# Side-chain swaps in a minibinder against a DUF465 protein

A helical surface that mixes oily and charged side chains poses an awkward chemical problem. A binder must cover the nonpolar groups without depriving their polar neighbours of water or a hydrogen-bonding partner. The site studied here, on a DUF465 domain-containing protein from Desulfonatronovibrio, had this character, with phenylalanine, leucine and valine set among glutamines, glutamates and basic residues.

The target sequence was: MTNLPTEESAPDEIELIKKKMEDFLNQKKECQKRVRKLMAAEDPSQGIFHNQEIFALQQDSLRLEVEAEFCRKKINRLSLGYES

The starting design, a 75-residue minibinder, was: NNYRFEMKKQRIKKNIELLTRFVKEKEKDDPKVVKAVDDIEDALLAAADALTEGQEDQLDKVLLKKLKKVLKKLP

This is the structural model for those sequences.
């Protein structure tokens, strides 16, 4: 049994943020997959479009990538402080 | 035809506004980020008004690239 495990040292916090960053990037990939499926399901000759859902997913994809950038920024800040 | 393009243009402008607002809320205590994001928003909204058909997806890439650059420069 360890009594030291989580003082929330910089390495442990960095690892948690890396997991959040990976989750955001995975969600972005899922949004992009769904956009491709919706675009492939469009049929302009029959008037079948998914404009609103495609746009919402593209917005989410961009937001998720920015969320990942915030995670990267925080990791960089913590890495610099840890090395001191 | 022109009507559908104008609707896409308005959606792109809304996307620019929502994403820049999201970044500004996350970094609201850093006035350098807020100003840089405001400058990016102004430039991209102007570029959106000048868009021709077929260029709209390119603006999303430019928005992301500029925002990532701002976030990388900050301590």
């Amino acid at each position: 049994m360890t009594n030291l495990p989580t003082e929330e040292s910089a390495p442990d916090e960095i690892e948690l943020i890396k997991k959040k960053m990976e989750d955001f990037l995975n969600q972005k990939k899922e949004c992009q997959k769904r956009v491709r499926k919706l675009m492939a399901a469009e049929d302009p000759s029959q008037g079948i479009f998914h404009n609103q859902e495609i746009f919402a997913l593209q917005q989410d994809s961009l937001r998720l990538e920015v969320e990942a950038e915030f995670c990267r920024k925080k990791i960089n800040r913590l890495s610099l402080g840890y090395e001191s | 035809n022109n009507y559908r393009f104008e609707m896409k243009k308005q959606r792109i402008k809304k996307n620019i506004e929502l994403l820049t607002r999201f970044v500004k809320e996350k970094e609201k205590d850093d006035p350098k980020v807020v100003k840089a994001v405001d400058d990016i928003e102004d430039a991209l909204l102007a570029a959106a008004d000048a868009l021709t058909e077929g260029q709209e997806d390119q603006l999303d890439k430019v928005l992301l690239k500029k925002l990532k650059k701002v976030l990388k420069k900050l301590p």

All structures and binding effects described here came from computation, and none was measured. At each step, swaps were made in the baseline, meaning the best design so far, and the variant was compared with it.

In the starting model, the binder's first helix ran along the target from F55 to K73. Its third helix lay beside target L62, E65, E69 and F70, and its tail reached target K73 and R77.

## Step 1: K14A + L67F

The predicted effect of K14A + L67F on affinity was detrimental. Binder K14, in the first helix, had only grazed target Q59, and binder L67, in the third, had made no lasting target contact. The variant could not be placed reliably on the target. Such sparse contacts did not explain the loss, although a larger ring at position 67 might have disturbed the binder's own packing.

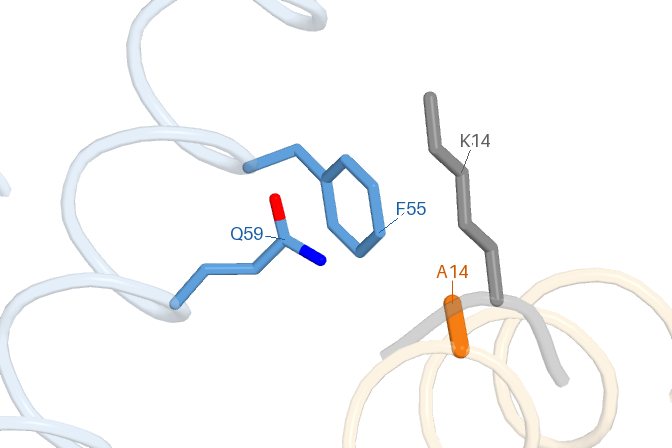
K14A is shown near target F55 and Q59, with the old side chain gray, the new one orange and target residues blue. These views use one predicted model apiece and draw its polar contacts as dashes; a bond that most other predictions lack is treated as absent in the text.

## Step 2: K26A + L64F

Introducing K26A + L64F gave a decline in predicted binding. Binder K26 had formed a salt bridge with target E67 and rested against F70, while binder L64 had touched target L62 and E65. No dependable arrangement of the complex emerged. Alanine could not maintain the salt bridge, and phenylalanine may have been too bulky for the leucine's place, so either swap could have been responsible.

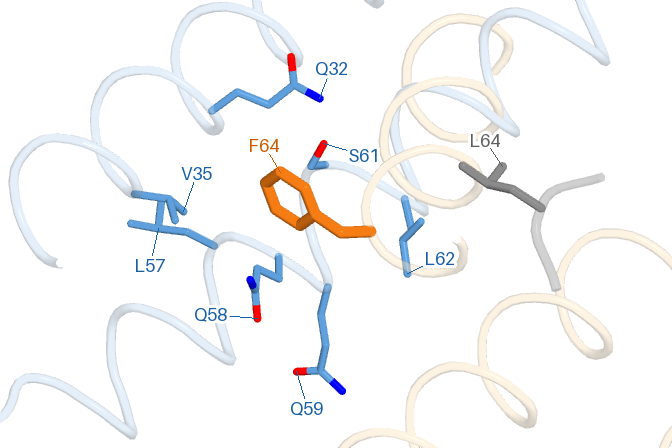
L64F is superimposed on the earlier pose, with target residues including Q58, Q59, S61 and L62.

## Step 3: R11P + L64N

The R11P + L64N variant was expected to bind more weakly than the baseline. Binder R11 had lain against the ring of target F55, and the variant's binding mode was uncertain. Proline lacks the backbone NH needed within a helix and may have distorted the first one. Asparagine at binder position 64 also offered target L62 a shorter, more polar neighbour than leucine.

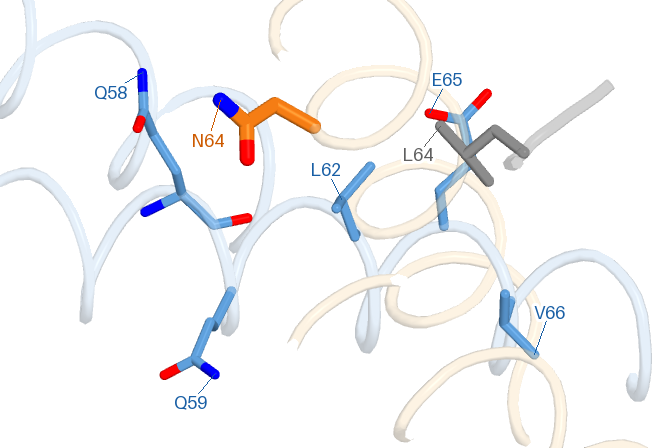
L64N is overlaid on the earlier pose beside target Q58, Q59, L62, E65 and V66.

## Step 4: L19F + L74Q

In the prediction, L19F + L74Q seemed to bind less strongly than the baseline. Binder L19 had covered target L62 and V66, and L74, in the binder's tail, had leaned on target K73. The variant found no convincing position. Phenylalanine preserved the nonpolar character at position 19, so any harm there presumably came from size or shape, though the glutamine could not be excluded as the cause.

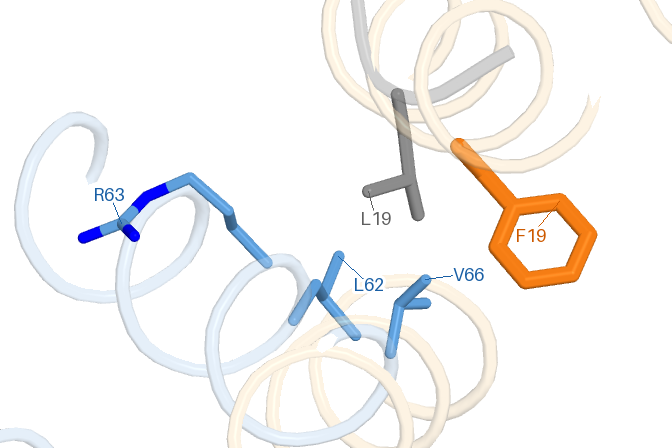
L19F is placed on the earlier pose next to target L62, R63 and V66.

## Step 5: R11N + L71W

The computed effect of R11N + L71W on affinity was unfavourable. Binder R11 and L71 had each met a target phenylalanine, F55 and F70 respectively, and the new complex was too uncertain to assign contacts. Asparagine offered less surface to F55, while tryptophan may have crowded the space beside F70. The baseline remained the starting design.

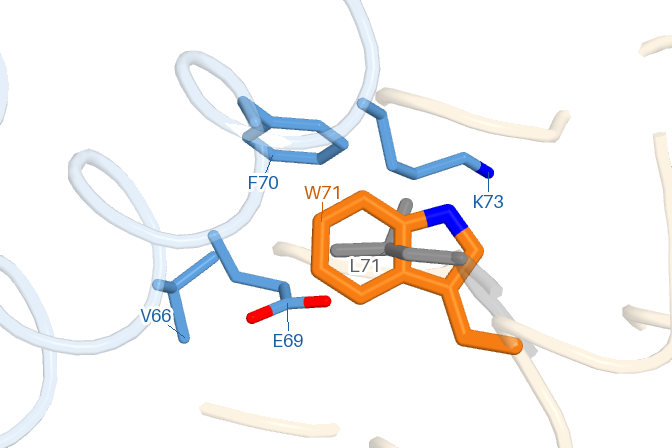
L71W is drawn with target V66, E69, F70 and K73.

## Step 6: L18N

With L18N came an improvement in predicted binding. Leucine at this first-helix position had just brushed target Q59, and asparagine did the same. Elsewhere, binder L71 gained contact with target E69, and binder P75 lost its backbone hydrogen bond to target R77.

A small amide plausibly suited a spot beside glutamine better than a hydrocarbon did, but the local contacts did not account for the gain. L18N was carried forward.

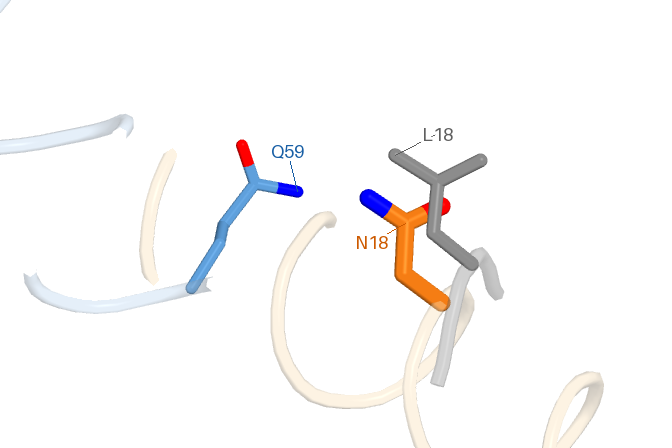
L18N is shown beside target Q59.

## Step 7: K14R + L64K

The K14R + L64K variant was predicted to bind far more weakly than the new baseline. Binder K14 had by now settled against target F55, and binder L64 still met target L62 and E65. The variant had no trustworthy placement. Arginine kept the charge at position 14, making the lysine at 64 the likelier culprit. Although it might have paired with E65, it also replaced the nonpolar partner of L62 with a charged one.

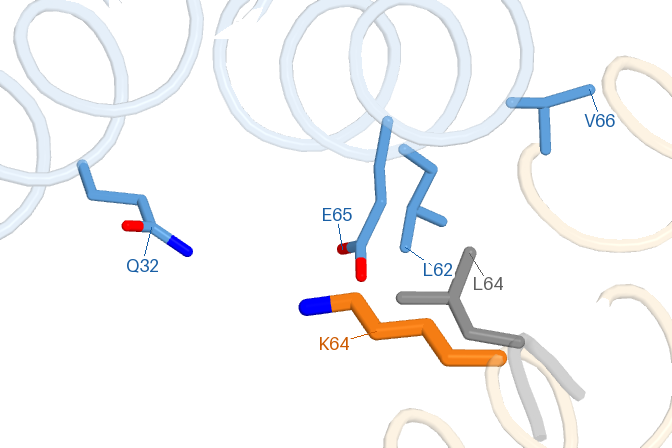
L64K is superimposed on the earlier pose with target Q32, L62, E65 and V66.

## Step 8: F22Y + E27G

The F22Y + E27G variant appeared, by computation, to bind much less strongly than the baseline. Binder F22 had spread across target R63, V66, E67 and F70, while binder E27 had touched F70 and formed a salt bridge with target K73. No reliable complex was obtained. Tyrosine added a hydroxyl that may have been hard to accommodate, and glycine removed the salt-bridging group while probably loosening the helix.

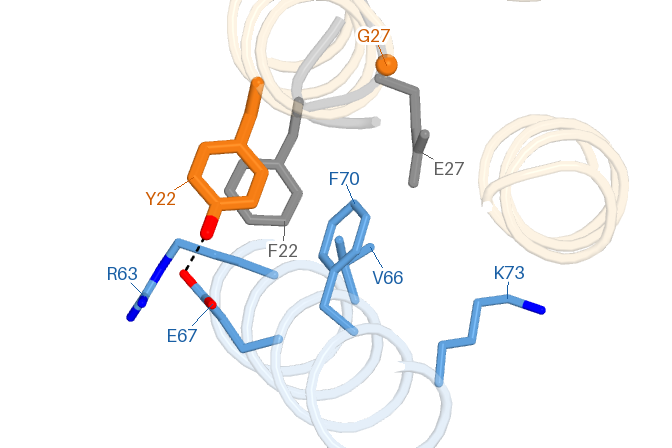
F22Y + E27G is drawn with target R63, V66, E67, F70 and K73.

## Step 9: F22V

The modelled effect of F22V on affinity was strongly detrimental. With the binder's ring no longer covering target V66 and its neighbours, the variant could not be positioned with any certainty. This lone swap showed that nonpolar character was insufficient at position 22. Valine probably lacked the reach and broad face of phenylalanine, and it is also less favourable in a helix.

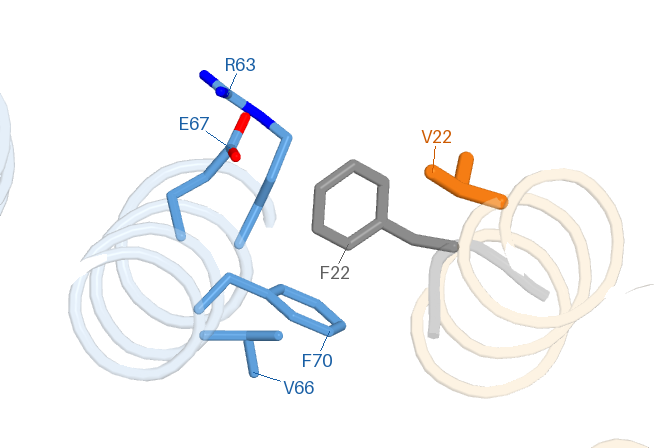
F22V is overlaid on the earlier pose against target R63, V66, E67 and F70.

## Step 10: D60R + L71I

Introducing D60R + L71I produced a large improvement in predicted binding. At binder position 60, in the third helix, arginine touched target L62 as aspartate had. Binder I71 kept the leucine's contacts with target E69 and F70 and also reached K73, while binder F22 lost touch with F70.

Arginine's longer carbon chain may have been a better neighbour for L62, and isoleucine's branching may have fitted better beside F70. Neither swap was tested alone, and both entered the baseline.

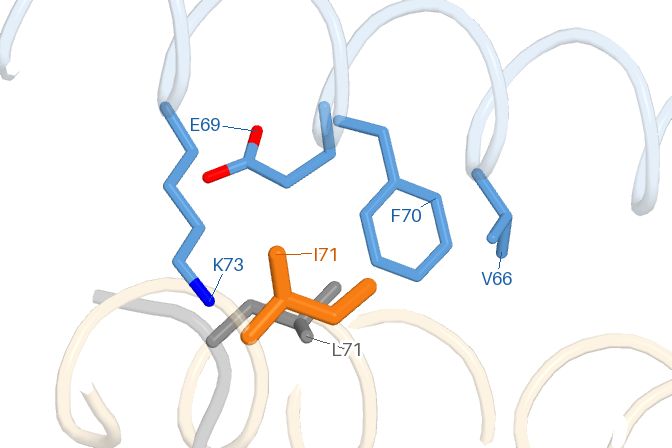
L71I is shown among target V66, E69, F70 and K73.

## Step 11: R11H + N15Q

The R11H + N15Q variant was expected to bind more strongly than the baseline. Binder H11 took over the arginine's contact with target F55. Binder N15 had touched target F55 and L62 and hydrogen-bonded to Q59, whereas Q15 stayed against F55 and hydrogen-bonded to that residue's backbone and to target Q58. Binder M7 also came into contact with target N51.

Histidine's ring may have suited the aromatic F55, and glutamine's extra methylene apparently let its amide reach different partners. Both swaps were kept, with their separate contributions unknown.

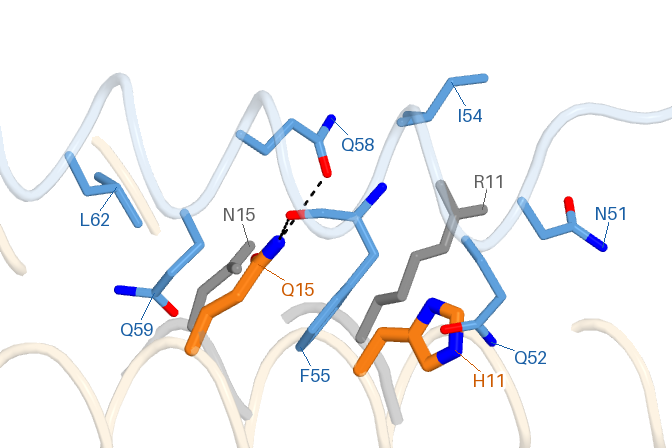
R11H + N15Q is drawn with target residues including N51, F55, Q58, Q59 and L62.

## Step 12: M7I + L64V

In the model, M7I + L64V seemed to bind about as strongly as the baseline. Binder I7 lost the methionine's contact with target N51, while binder V64 still met target L62 and E65. Unless the effects cancelled, the N51 contact mattered little and a smaller aliphatic group sufficed at position 64. Neither swap was adopted.

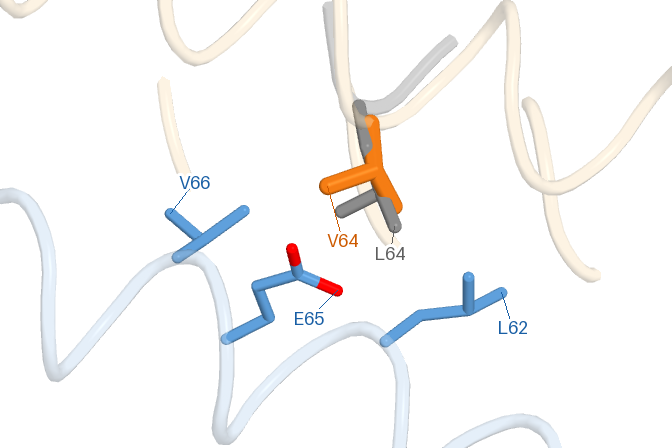
L64V is shown beside target L62, E65 and V66.

## Step 13: N2S

No effect on affinity was expected from N2S. Neither asparagine nor serine held a steady target contact from this position at the start of the binder's first helix, consistent with a neutral exchange of small polar groups. The baseline was unchanged.

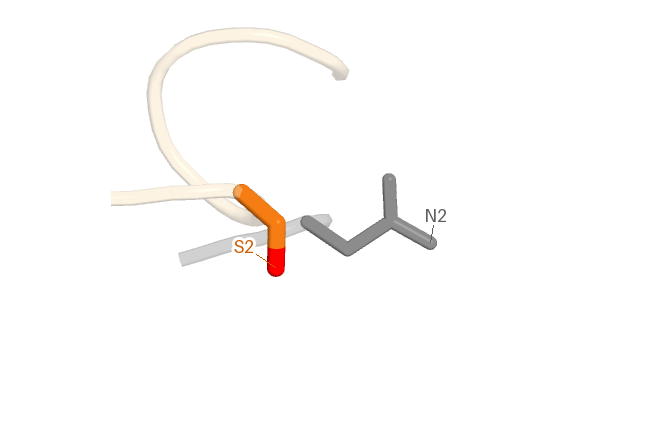
N2S is shown with no target residue near enough to be drawn.

## Step 14: L19K + I71N

Introducing L19K + I71N brought a steep decline in predicted binding. Binder L19 had covered target L62 and V66, and binder I71 had rested on target E69 and F70. The variant's placement was unresolved. Both swaps put charged or polar groups against nonpolar target surface, where the cost of shedding water would probably have gone unrepaid.

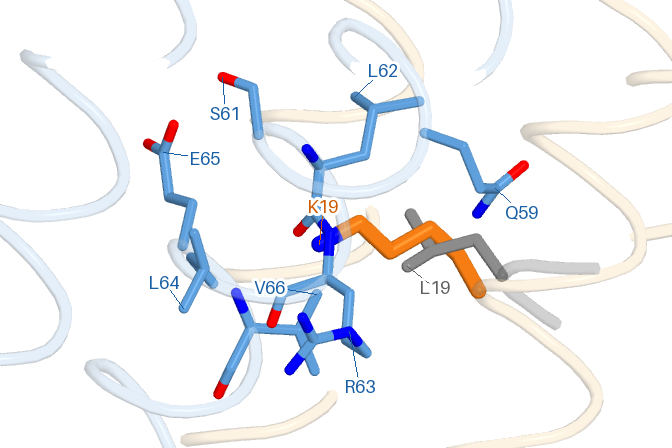
L19K is superimposed on the earlier pose, with target residues including L62, R63 and V66.

## Step 15: K68R + L74T

The K68R + L74T variant was predicted to bind on par with the baseline. Binder R68 preserved the lysine's salt bridge with target E65 and its contact with E69. Binder T74 hydrogen-bonded to target K73, which leucine had simply leaned against. Either long basic residue thus appeared to serve at position 68, and the new hydrogen bond brought no evident net benefit. The swaps were not retained.

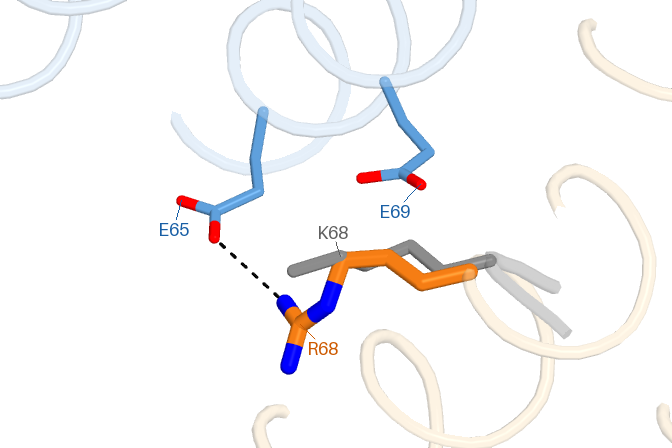
K68R is drawn with target E65 and E69.

## Step 16: L64Q + I71A

The L64Q + I71A variant seemed, in the prediction, to bind far less strongly than the baseline. Binder Q64 kept the contacts with target L62 and E65 and added hydrogen bonds to E65 and the L62 backbone. Binder A71 still touched target E69 and F70, and binder K72 gained contact with E69.

The contacts alone therefore did not explain the loss. Alanine presumably covered much less of F70, and glutamine's hydrogen bonds may only have replaced those it had made with water.

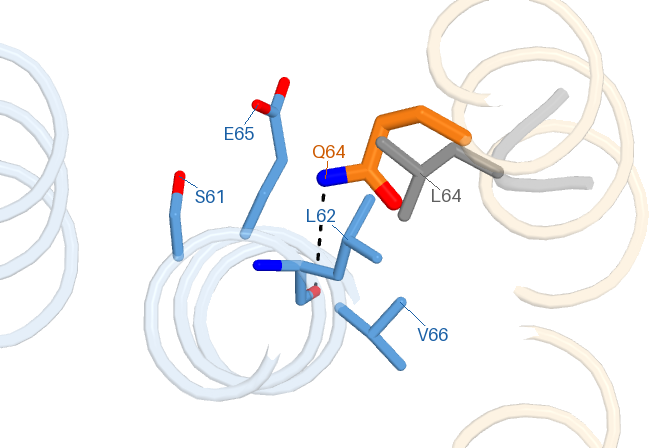
L64Q is shown with target S61, L62, E65 and V66.

## Step 17: Q15N + K26R

The computed effect of Q15N + K26R on affinity was negligible. Binder N15 gave up the glutamine's hydrogen bonds to target Q58 and the F55 backbone, bonding again to Q59 and touching F55 and L62. Binder R26 kept the salt bridge with target E67 and the contact with F70, and binder R60 came against target Q58.

Either amide thus seemed workable at position 15. This hinted that H11 had contributed to the gain in step 11, although K26R prevented a clean comparison. Neither swap was carried forward.

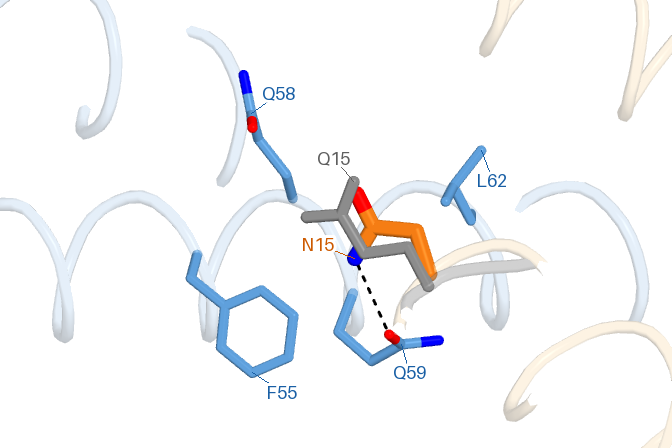
Q15N is drawn with target F55, Q58, Q59 and L62.

## The final design

The best design was the baseline established in step 11, carrying R11H + N15Q + L18N + D60R + L71I. Its predicted binding was far better than that of the starting design, and its interface was modelled with confidence.

Its sequence was: NNYRFEMKKQHIKKQIENLTRFVKEKEKDDPKVVKAVDDIEDALLAAADALTEGQEDQLRKVLLKKLKKVIKKLP

In this model, binder N18 hydrogen-bonded to target Q59 and binder R60 to target Q58, while binder R4 touched target F49. Binder E27 still lay against target F70 but no longer formed a salt bridge with K73.

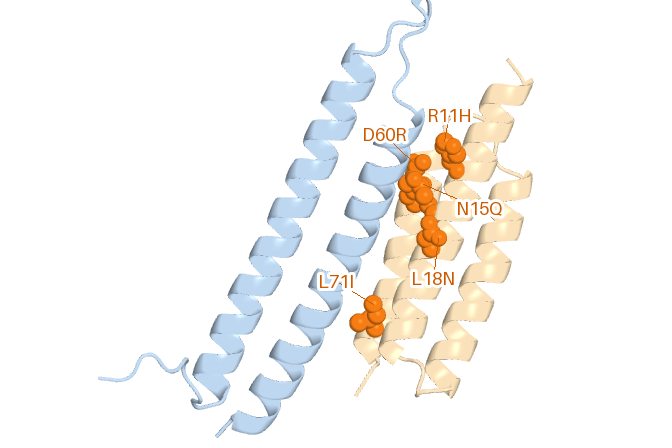
The final complex is shown with the target pale blue, the binder pale orange and side chains differing from the start as orange spheres.

## What the predictions favoured

The predictions favoured well-fitted nonpolar side chains over target L62, V66 and F70. The clearest case was binder F22, where valine alone caused a large predicted loss. Paired swaps also pointed to leucine at binder position 19, leucine or valine at 64, and isoleucine at 71.

Around this core, the favoured binder residues were histidine at 11 against target F55, an amide at 15, asparagine at 18 beside target Q59, and arginine at 60 near target Q58. Lysine or arginine served at binder positions 26 and 68, opposite target E67 and E65. Binder positions 2, 7 and 74 tolerated the changes seen in steps 12, 13 and 15.

The predictions argued against polar groups or larger rings at binder positions 19, 64 and 71, against shrinking 22 or 71, and against proline or glycine within the first helix. Most of these warnings rested on paired swaps and remained inferences. Extra hydrogen bonds did not ensure better predicted binding, and the favoured designs kept the target's nonpolar surface covered.